# Mutations in a minibinder designed against a Flavobacterium plasmid stabilization protein

Target sequence: MAARRIVWTVSAKLQLKAIFEYFNFRNKSKSYSLKLNRLIQTELKIVLQQPNIGKKTNSINVRGLLIENYYIFYEINETHIIILSVWDTRQDPKRLDF

Starting binder sequence: QNSFLDQSNFSKEQKKLFKEVYDLVKKAGGNISFKANRKIAEFQISLHDGDLKKAKKILEEIKKMLQ

Predicted structure:
């Protein structure tokens, strides 16, 4: 049986890139961005094995996984784990559009 | 994993179609609904699989969703 593959939407990748660029600029160092990236990759390896570990959302196939100050929202289907967005938990939650 | 943003194995047509979606998403400035993002994912998967006819149809749907 084929394992699922991770797909980052263009939008989610750009959100993550913007986060890295913000911290790289603010801290004058890539140290936190590298740490955050390692944490995300480690957790996504776990999601591939146990897709339902993320917190349920209002959308039945979409889950949110908290990593540092960010929710990673992902959709589970038969063939893919689709990374839909990277949400900063310090933003207004009413702006989520589940 | 950056395979869907990595265009190294894409044909000219695949690169053109990917750039159209990339530009649309960048113009939207992060105001992209989950419904639109799911269509973008369908587009990216179709493009990676080389199904250009399906990818083009989904691209038109994305354009309508992001107007």
């Amino acid at each position: 049986m084929a394992a699922r593959r991770i797909v980052w939407t263009v939008s989610a990748k750009l959100q993550l890139k913007a986060i890295f660029e913000y911290f790289n600029f603010r801290n004058k160092s890539k140290s936190y961005s590298l740490k955050l990236n390692r944490l995300i990759q480690t957790e996504l390896k776990i999601v591939l094995q146990q897709p339902n570990i993320g917190k349920k959302t209002n959308s039945i196939n979409v889950r949110g996984l908290l990593i540092e100050n960010y929710y990673i929202f992902y959709e589970i289907n038969e063939t893919h784990i689709i990374i839909l967005s990277v949400w900063d938990t310090r933003q207004d939650p009413k702006r989520l559009d589940f | 994993q950056n395979s869907f943003l990595d265009q190294s194995n894409f044909s000219k047509e695949q690169k053109k179609l990917f750039k159209e979606v990339y530009d649309l998403v960048k113009k939207a400035g992060g105001n992209i609904s989950f419904k639109a993002n799911r269509k973008i994912a369908e587009f990216q998967i179709s493009l990676h699989d080389g199904d250009l006819k399906k990818a083009k149809k989904i691209l038109e749907e994305i354009k309508k969703m992001l107007q």

All structures, and all gains, losses and neutral effects, were computed rather than measured.

## Trial 1: V25G

V25G was predicted to diminish binding sharply. Val25, in the binder's first helix, had rested against target Val10 and Ser11, and the variant could not be placed reliably. Glycine probably removed useful nonpolar surface and may have loosened the helix.

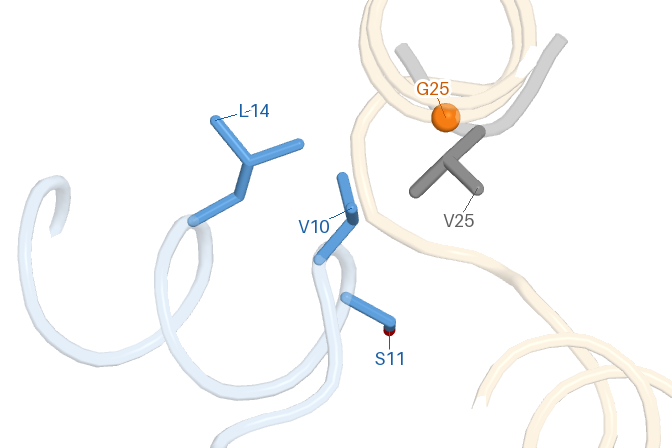
V25G beside target Val10, Ser11 and Leu14, with the old side chain gray, the new one orange and target residues blue. Dashes in these pictures mark polar contacts in a single prediction; a bond that most other predictions lack is treated as absent in the text.

## Trial 2: K26R

K26R left predicted binding essentially unchanged, and the parent sequence was kept. Both lysine and arginine only grazed target Leu14, suggesting that this first-helix position contributed little.

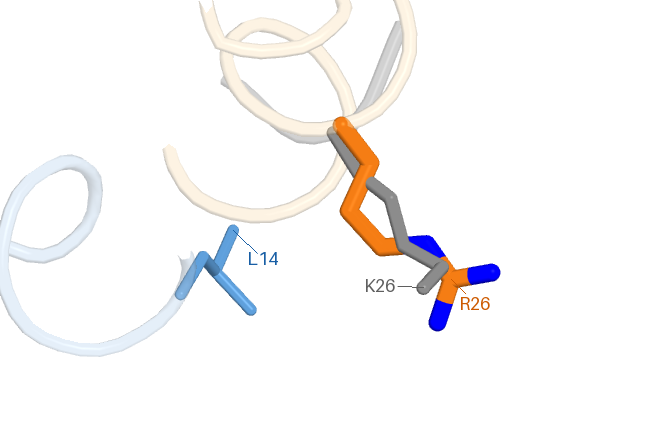
K26R with target Leu14.

## Trial 3: Q44D

Q44D was expected to hurt binding severely. Gln44, in the binder's second helix, had hydrogen-bonded to the backbone of target Trp8 and Val10 and leaned against Thr9. The variant had no dependable binding mode. Aspartate is shorter and lacks an amide hydrogen-bond donor, so it probably could not reproduce that pairing.

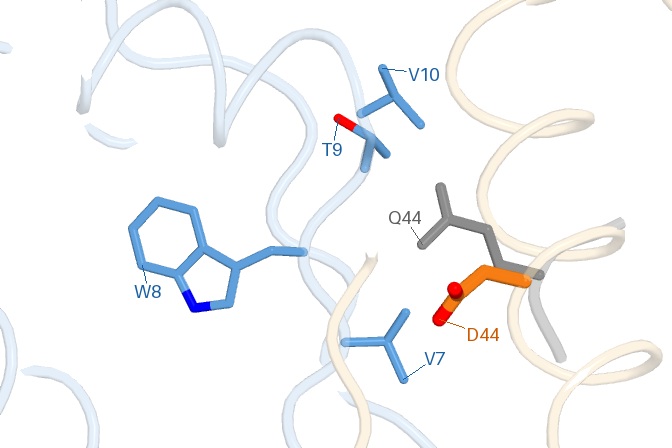
Q44D with target Val7, Trp8, Thr9 and Val10.

## Trial 4: Y22F+Q44E

For Y22F+Q44E, the predicted effect was strongly negative, and no credible complex emerged. Binder Tyr22, which had contacted target Leu14 from the first helix, kept its ring but lost its hydroxyl, while Gln44 exchanged its amide for an acid. This trial could not separate the two effects.

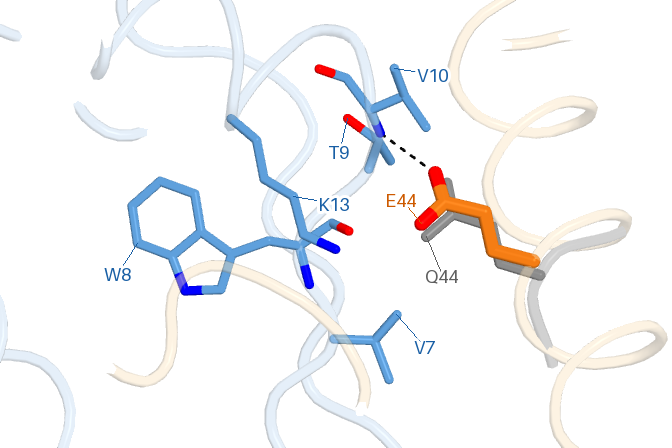
Q44E with target Val7 through Val10 and Lys13.

## Trial 5: F4V+S33A

F4V+S33A scored below the parent sequence. Phe4, in the binder's N-terminal loop, had lain against target Val7, whereas valine only brushed Ile6 and Val7. Binder loop position 33 made marginal contact with target Asp97 as either serine or alanine. Losing the ring was a plausible cause, but neither mutation was tested alone.

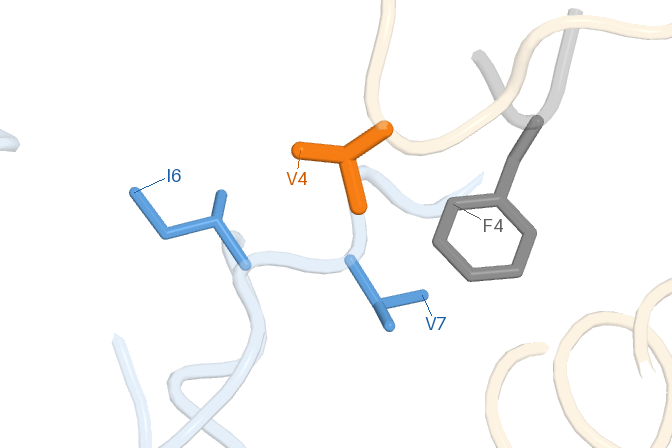
F4V near target Ile6 and Val7, with the old binder laid onto the new pose.

## Trial 6: L5F

L5F was predicted to boost binding and was carried forward. Binder Leu5, in the N-terminal loop, had touched target Val10 and Lys13, and phenylalanine extended this contact to Leu14. The larger ring apparently covered more of the target helix's nonpolar surface. Binder Phe4 also shifted from target Val7 to Lys13, and binder Ile40 reached target Val10.

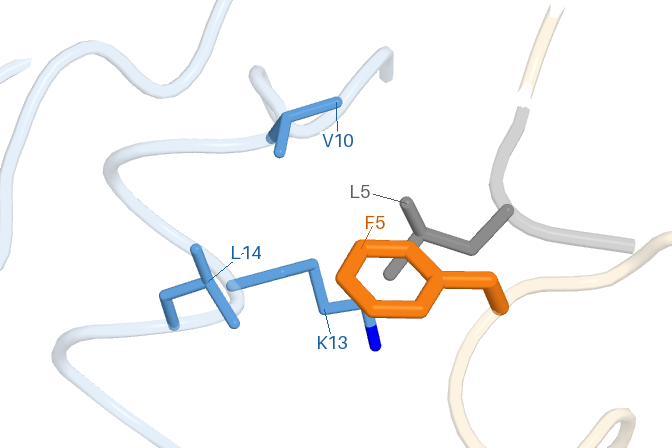
L5F with target Val10, Lys13 and Leu14.

## Trial 7: N37I

The N37I variant was predicted to bind far more weakly than the new parent sequence. Asn37, in the binder's second helix, had formed hydrogen bonds to target Thr9 and the Leu84 backbone. Isoleucine fitted against Thr9, Ser11 and Leu84 but could not supply these bonds, suggesting that nonpolar contact was a poor substitute here.

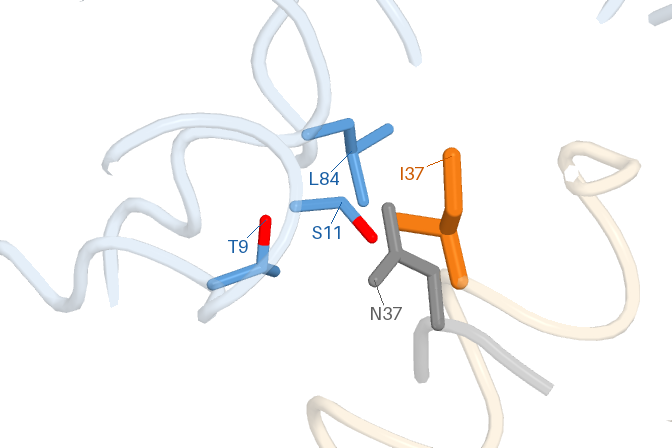
N37I with target Thr9, Ser11 and Leu84.

## Trial 8: R38Y

The predicted effect of R38Y was neutral, so it was not adopted. Arg38, in the binder's second helix, had formed a salt bridge with target Glu75. Tyrosine lay against Glu75 and Ile82 and hydrogen-bonded to Asn77, which may have compensated for the lost charge pair.

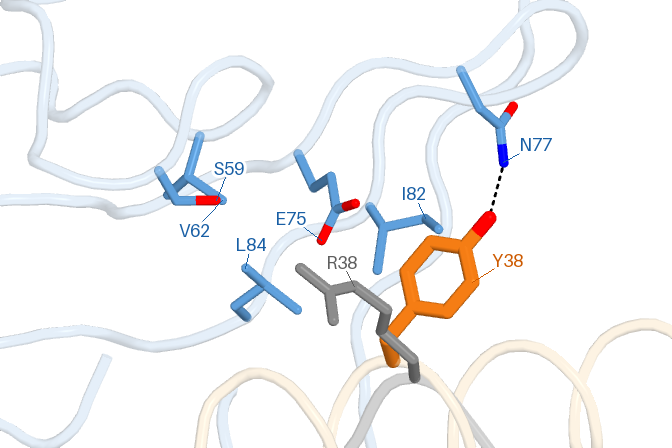
R38Y with target residues including Glu75, Asn77 and Ile82.

## Trial 9: F34L

F34L scored level with the parent sequence and was set aside. Phe34, in the binder's second helix, had contacted target Val62, Leu84, Asp97 and Phe98. Leucine retained Leu84 and Phe98 and made a backbone hydrogen bond to Asp97. This largely hydrophobic patch did not appear to require an aromatic ring.

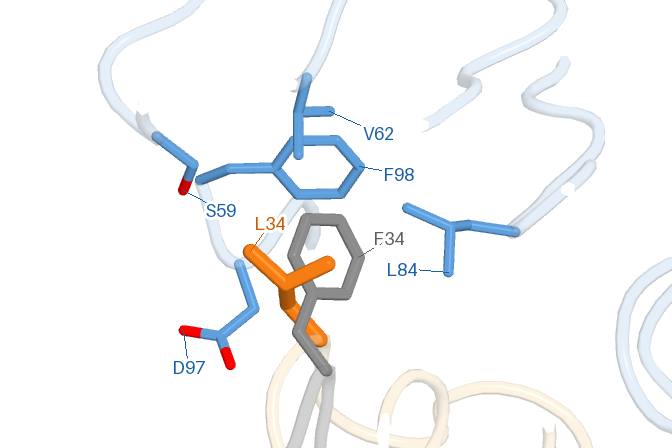
F34L with target Ser59, Val62, Leu84, Asp97 and Phe98.

## Trial 10: Q44E

Q44E alone was predicted to diminish binding greatly. Glutamate stayed against target Thr9 and kept the hydrogen bond to the Val10 backbone, but lost the one to Trp8. It matches glutamine in length yet cannot ordinarily donate a hydrogen bond, which pointed to the amide as the important feature. This mutation might also have sufficed to explain trial 4.

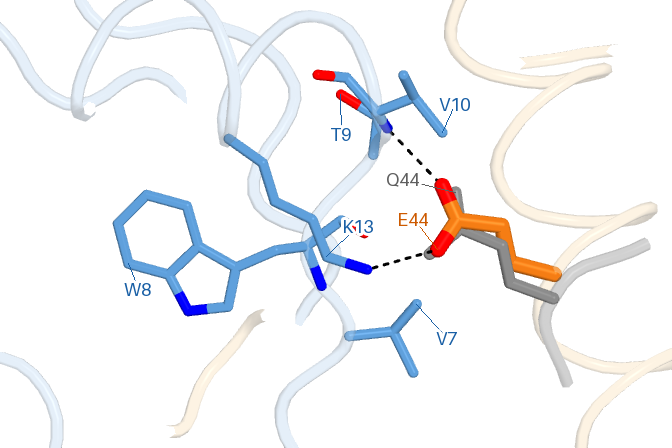
Q44E with target Val7 through Val10 and Lys13.

## Trial 11: F4I+R38P

F4I+R38P scored far below the parent sequence and gave no trustworthy placement. Binder Phe4 had contacted target Lys13 and Lys17, and binder Arg38 had paired with target Glu75. Proline may have distorted the second helix as well as removing the salt bridge, but its effect could not be distinguished from that of losing the ring.

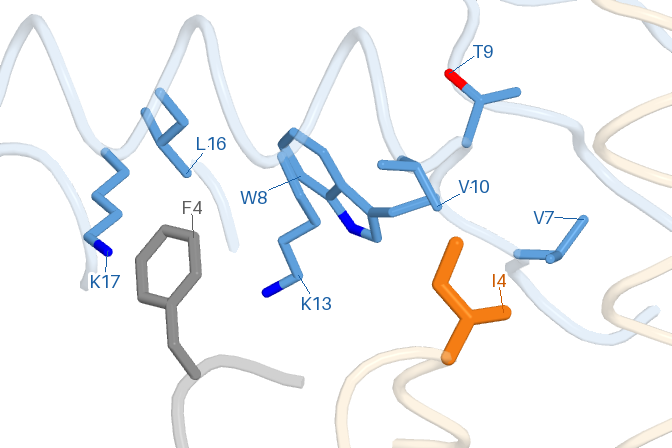
F4I near target residues including Lys13 and Lys17, with the variant laid onto the earlier design's pose.

## Trial 12: Q44F

With Q44F, the predicted effect was heavily negative, and the binder's position became uncertain. A phenyl ring cannot replace glutamine's hydrogen bonds to the backbone of target Trp8 and Val10, and it may also have crowded the site.

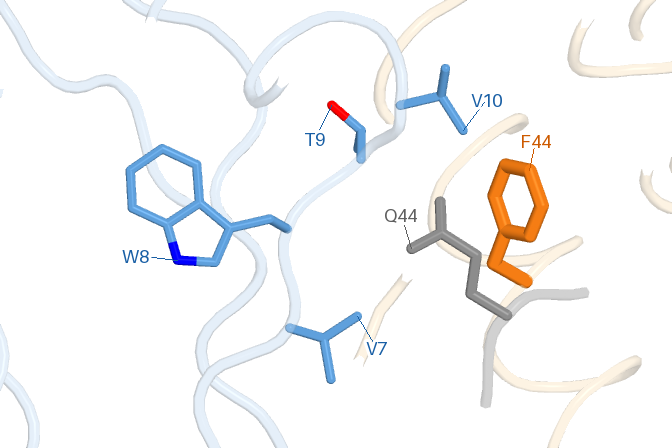
Q44F with target Val7 through Val10.

## Trial 13: F4L+F34M

F4L+F34M was expected to hurt binding. Binder Leu4 touched target Val7 instead of Lys13 and Lys17, while binder Met34 kept target Leu84 and Phe98 but lost the contacts with Val62 and Asp97. Since position 34 had tolerated leucine, suspicion fell on F4L, although it was not isolated.

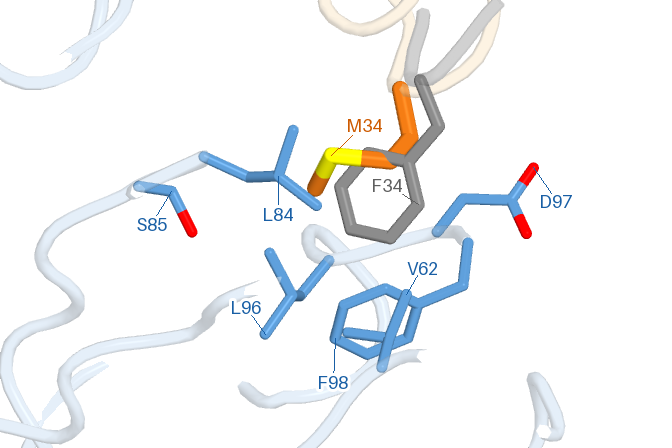
F34M with target residues including Val62, Leu84, Asp97 and Phe98.

## Trial 14: F34M+A41G

F34M+A41G was predicted to bind more tightly and became the parent sequence. Binder Met34 nestled against target Phe73, Leu84 and Phe98, and its backbone hydrogen-bonded to that of Asp97. Further along the second helix, Ala41 had contacted target Ile82, whereas glycine only skimmed Thr9 and Ile82. Binder Asn37 and Arg38 gained hydrogen bonds to target Ser11 and Ser59, respectively. Removing the methyl group may have let the helix settle differently, but neither mutation could be credited alone.

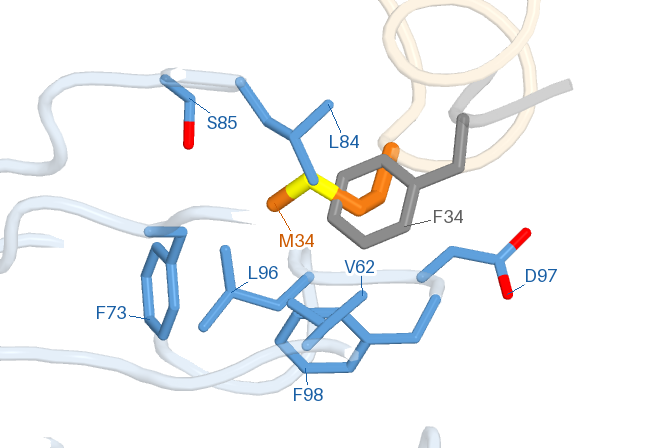
F34M with target residues including Phe73, Leu84, Asp97 and Phe98.

## Trial 15: S3F

S3F was expected to help binding and was added to the parent sequence. Ser3, in the binder's N-terminal loop, had made no consistent contact. Phenylalanine reached Leu16, Lys17 and Phe20 on the target helix, probably extending the interface by covering their hydrocarbon surfaces.

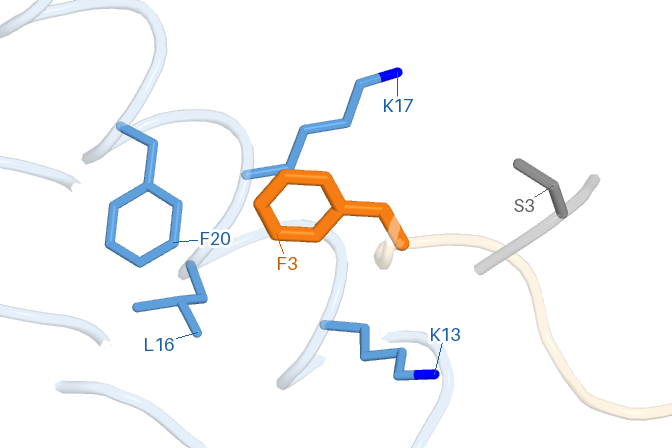
S3F near target Lys13, Leu16, Lys17 and Phe20, with the old binder laid onto the new pose.

## Trial 16: N2Q

N2Q made no appreciable difference to predicted binding and was not retained. Asn2, at the tip of the binder's loop, had only brushed target Lys13. The glutamine variant made a backbone hydrogen bond to that residue, while binder Phe5 lost contact with target Thr9, and these small changes may have offset each other.

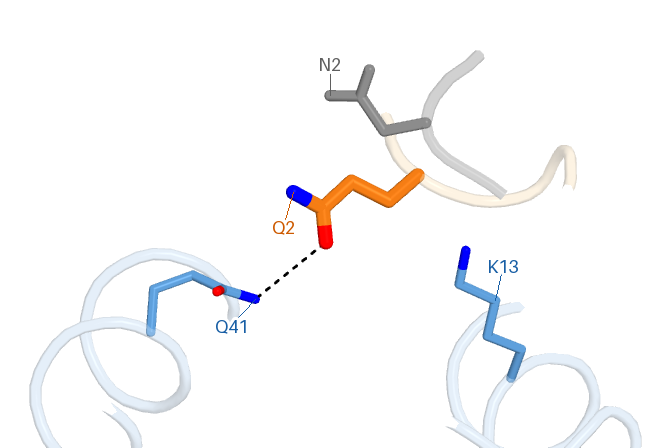
N2Q with target Lys13 and Gln41.

## Trial 17: Q44W

Q44W was predicted to diminish binding drastically, leaving no well-defined complex. Tryptophan can donate a hydrogen bond, but its bulky ring probably could not mimic the way glutamine's amide engaged the backbone of target Trp8 and Val10.

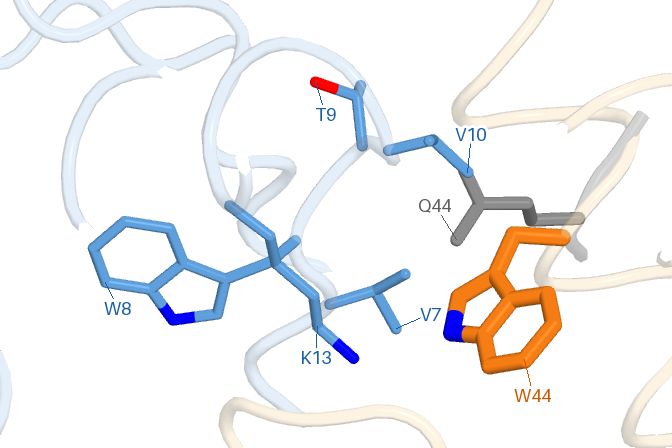
Q44W with target Val7 through Val10 and Lys13.

## Trial 18: F18L

The F18L variant was predicted to bind more weakly. Phe18, in the binder's first helix, had sat against target Val10, which leucine scarcely reached. Binder Phe3 also lost its contacts with target Leu16, Lys17 and Phe20. Although other contacts formed, the ring at position 18 may have helped position the N-terminal loop.

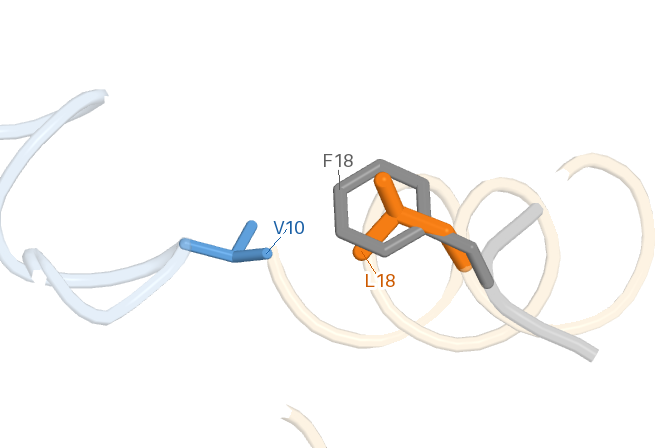
F18L with target Val10.

## Trial 19: M34R

For M34R, the predicted effect was negative. Arginine hydrogen-bonded to target Ser59 but gave up methionine's contacts with Phe73, Leu84 and Phe98 and the backbone bond to Asp97. A charged side chain seemed ill suited to a patch that had accommodated phenylalanine, leucine and methionine.

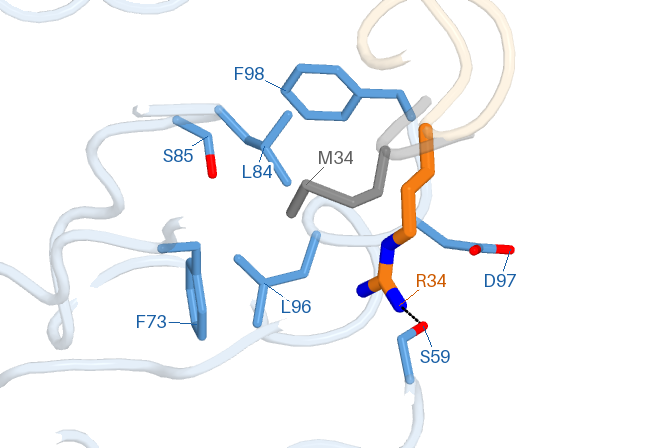
M34R with target residues including Ser59, Phe73, Leu84 and Phe98.

## Final design: S3F+L5F+F34M+A41G

The best design came from trial 15. It scored far above the starting binder, and its interface was predicted with confidence.

Final binder sequence: QNFFFDQSNFSKEQKKLFKEVYDLVKKAGGNISMKANRKIGEFQISLHDGDLKKAKKILEEIKKMLQ

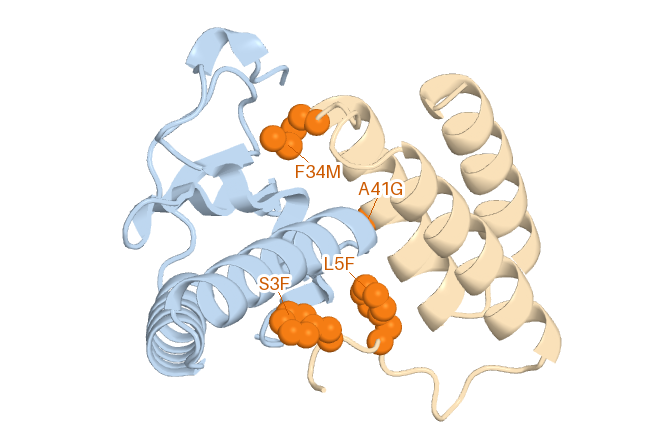
The final complex, with the target pale blue, the binder pale orange and side chains that differ from the start as orange spheres.

## What the predictions favored for this target

Along the target helix from Val10 to Phe20, the predictions favored nonpolar coverage: phenylalanine at binder positions 3, 5 and 18, and valine rather than glycine at 25. Binder Tyr22 and Phe4 also contacted this helix. Every variant replacing either scored lower, although each carried a second mutation.

On the binder's second helix, the predictions favored Gln44 for the backbone of target Trp8 and Val10, and Asn37 for target Ser11 and the Leu84 backbone. Acidic or aromatic residues at 44 and isoleucine at 37 carried large predicted penalties. Binder position 34 suited a hydrophobic side chain, rather than arginine, against target Leu84 and Phe98. Glycine at 41 was supported only together with Met34. Position 38 accepted arginine or tyrosine opposite target Glu75, with proline suspect, and positions 2 and 26 tolerated the conservative changes tried.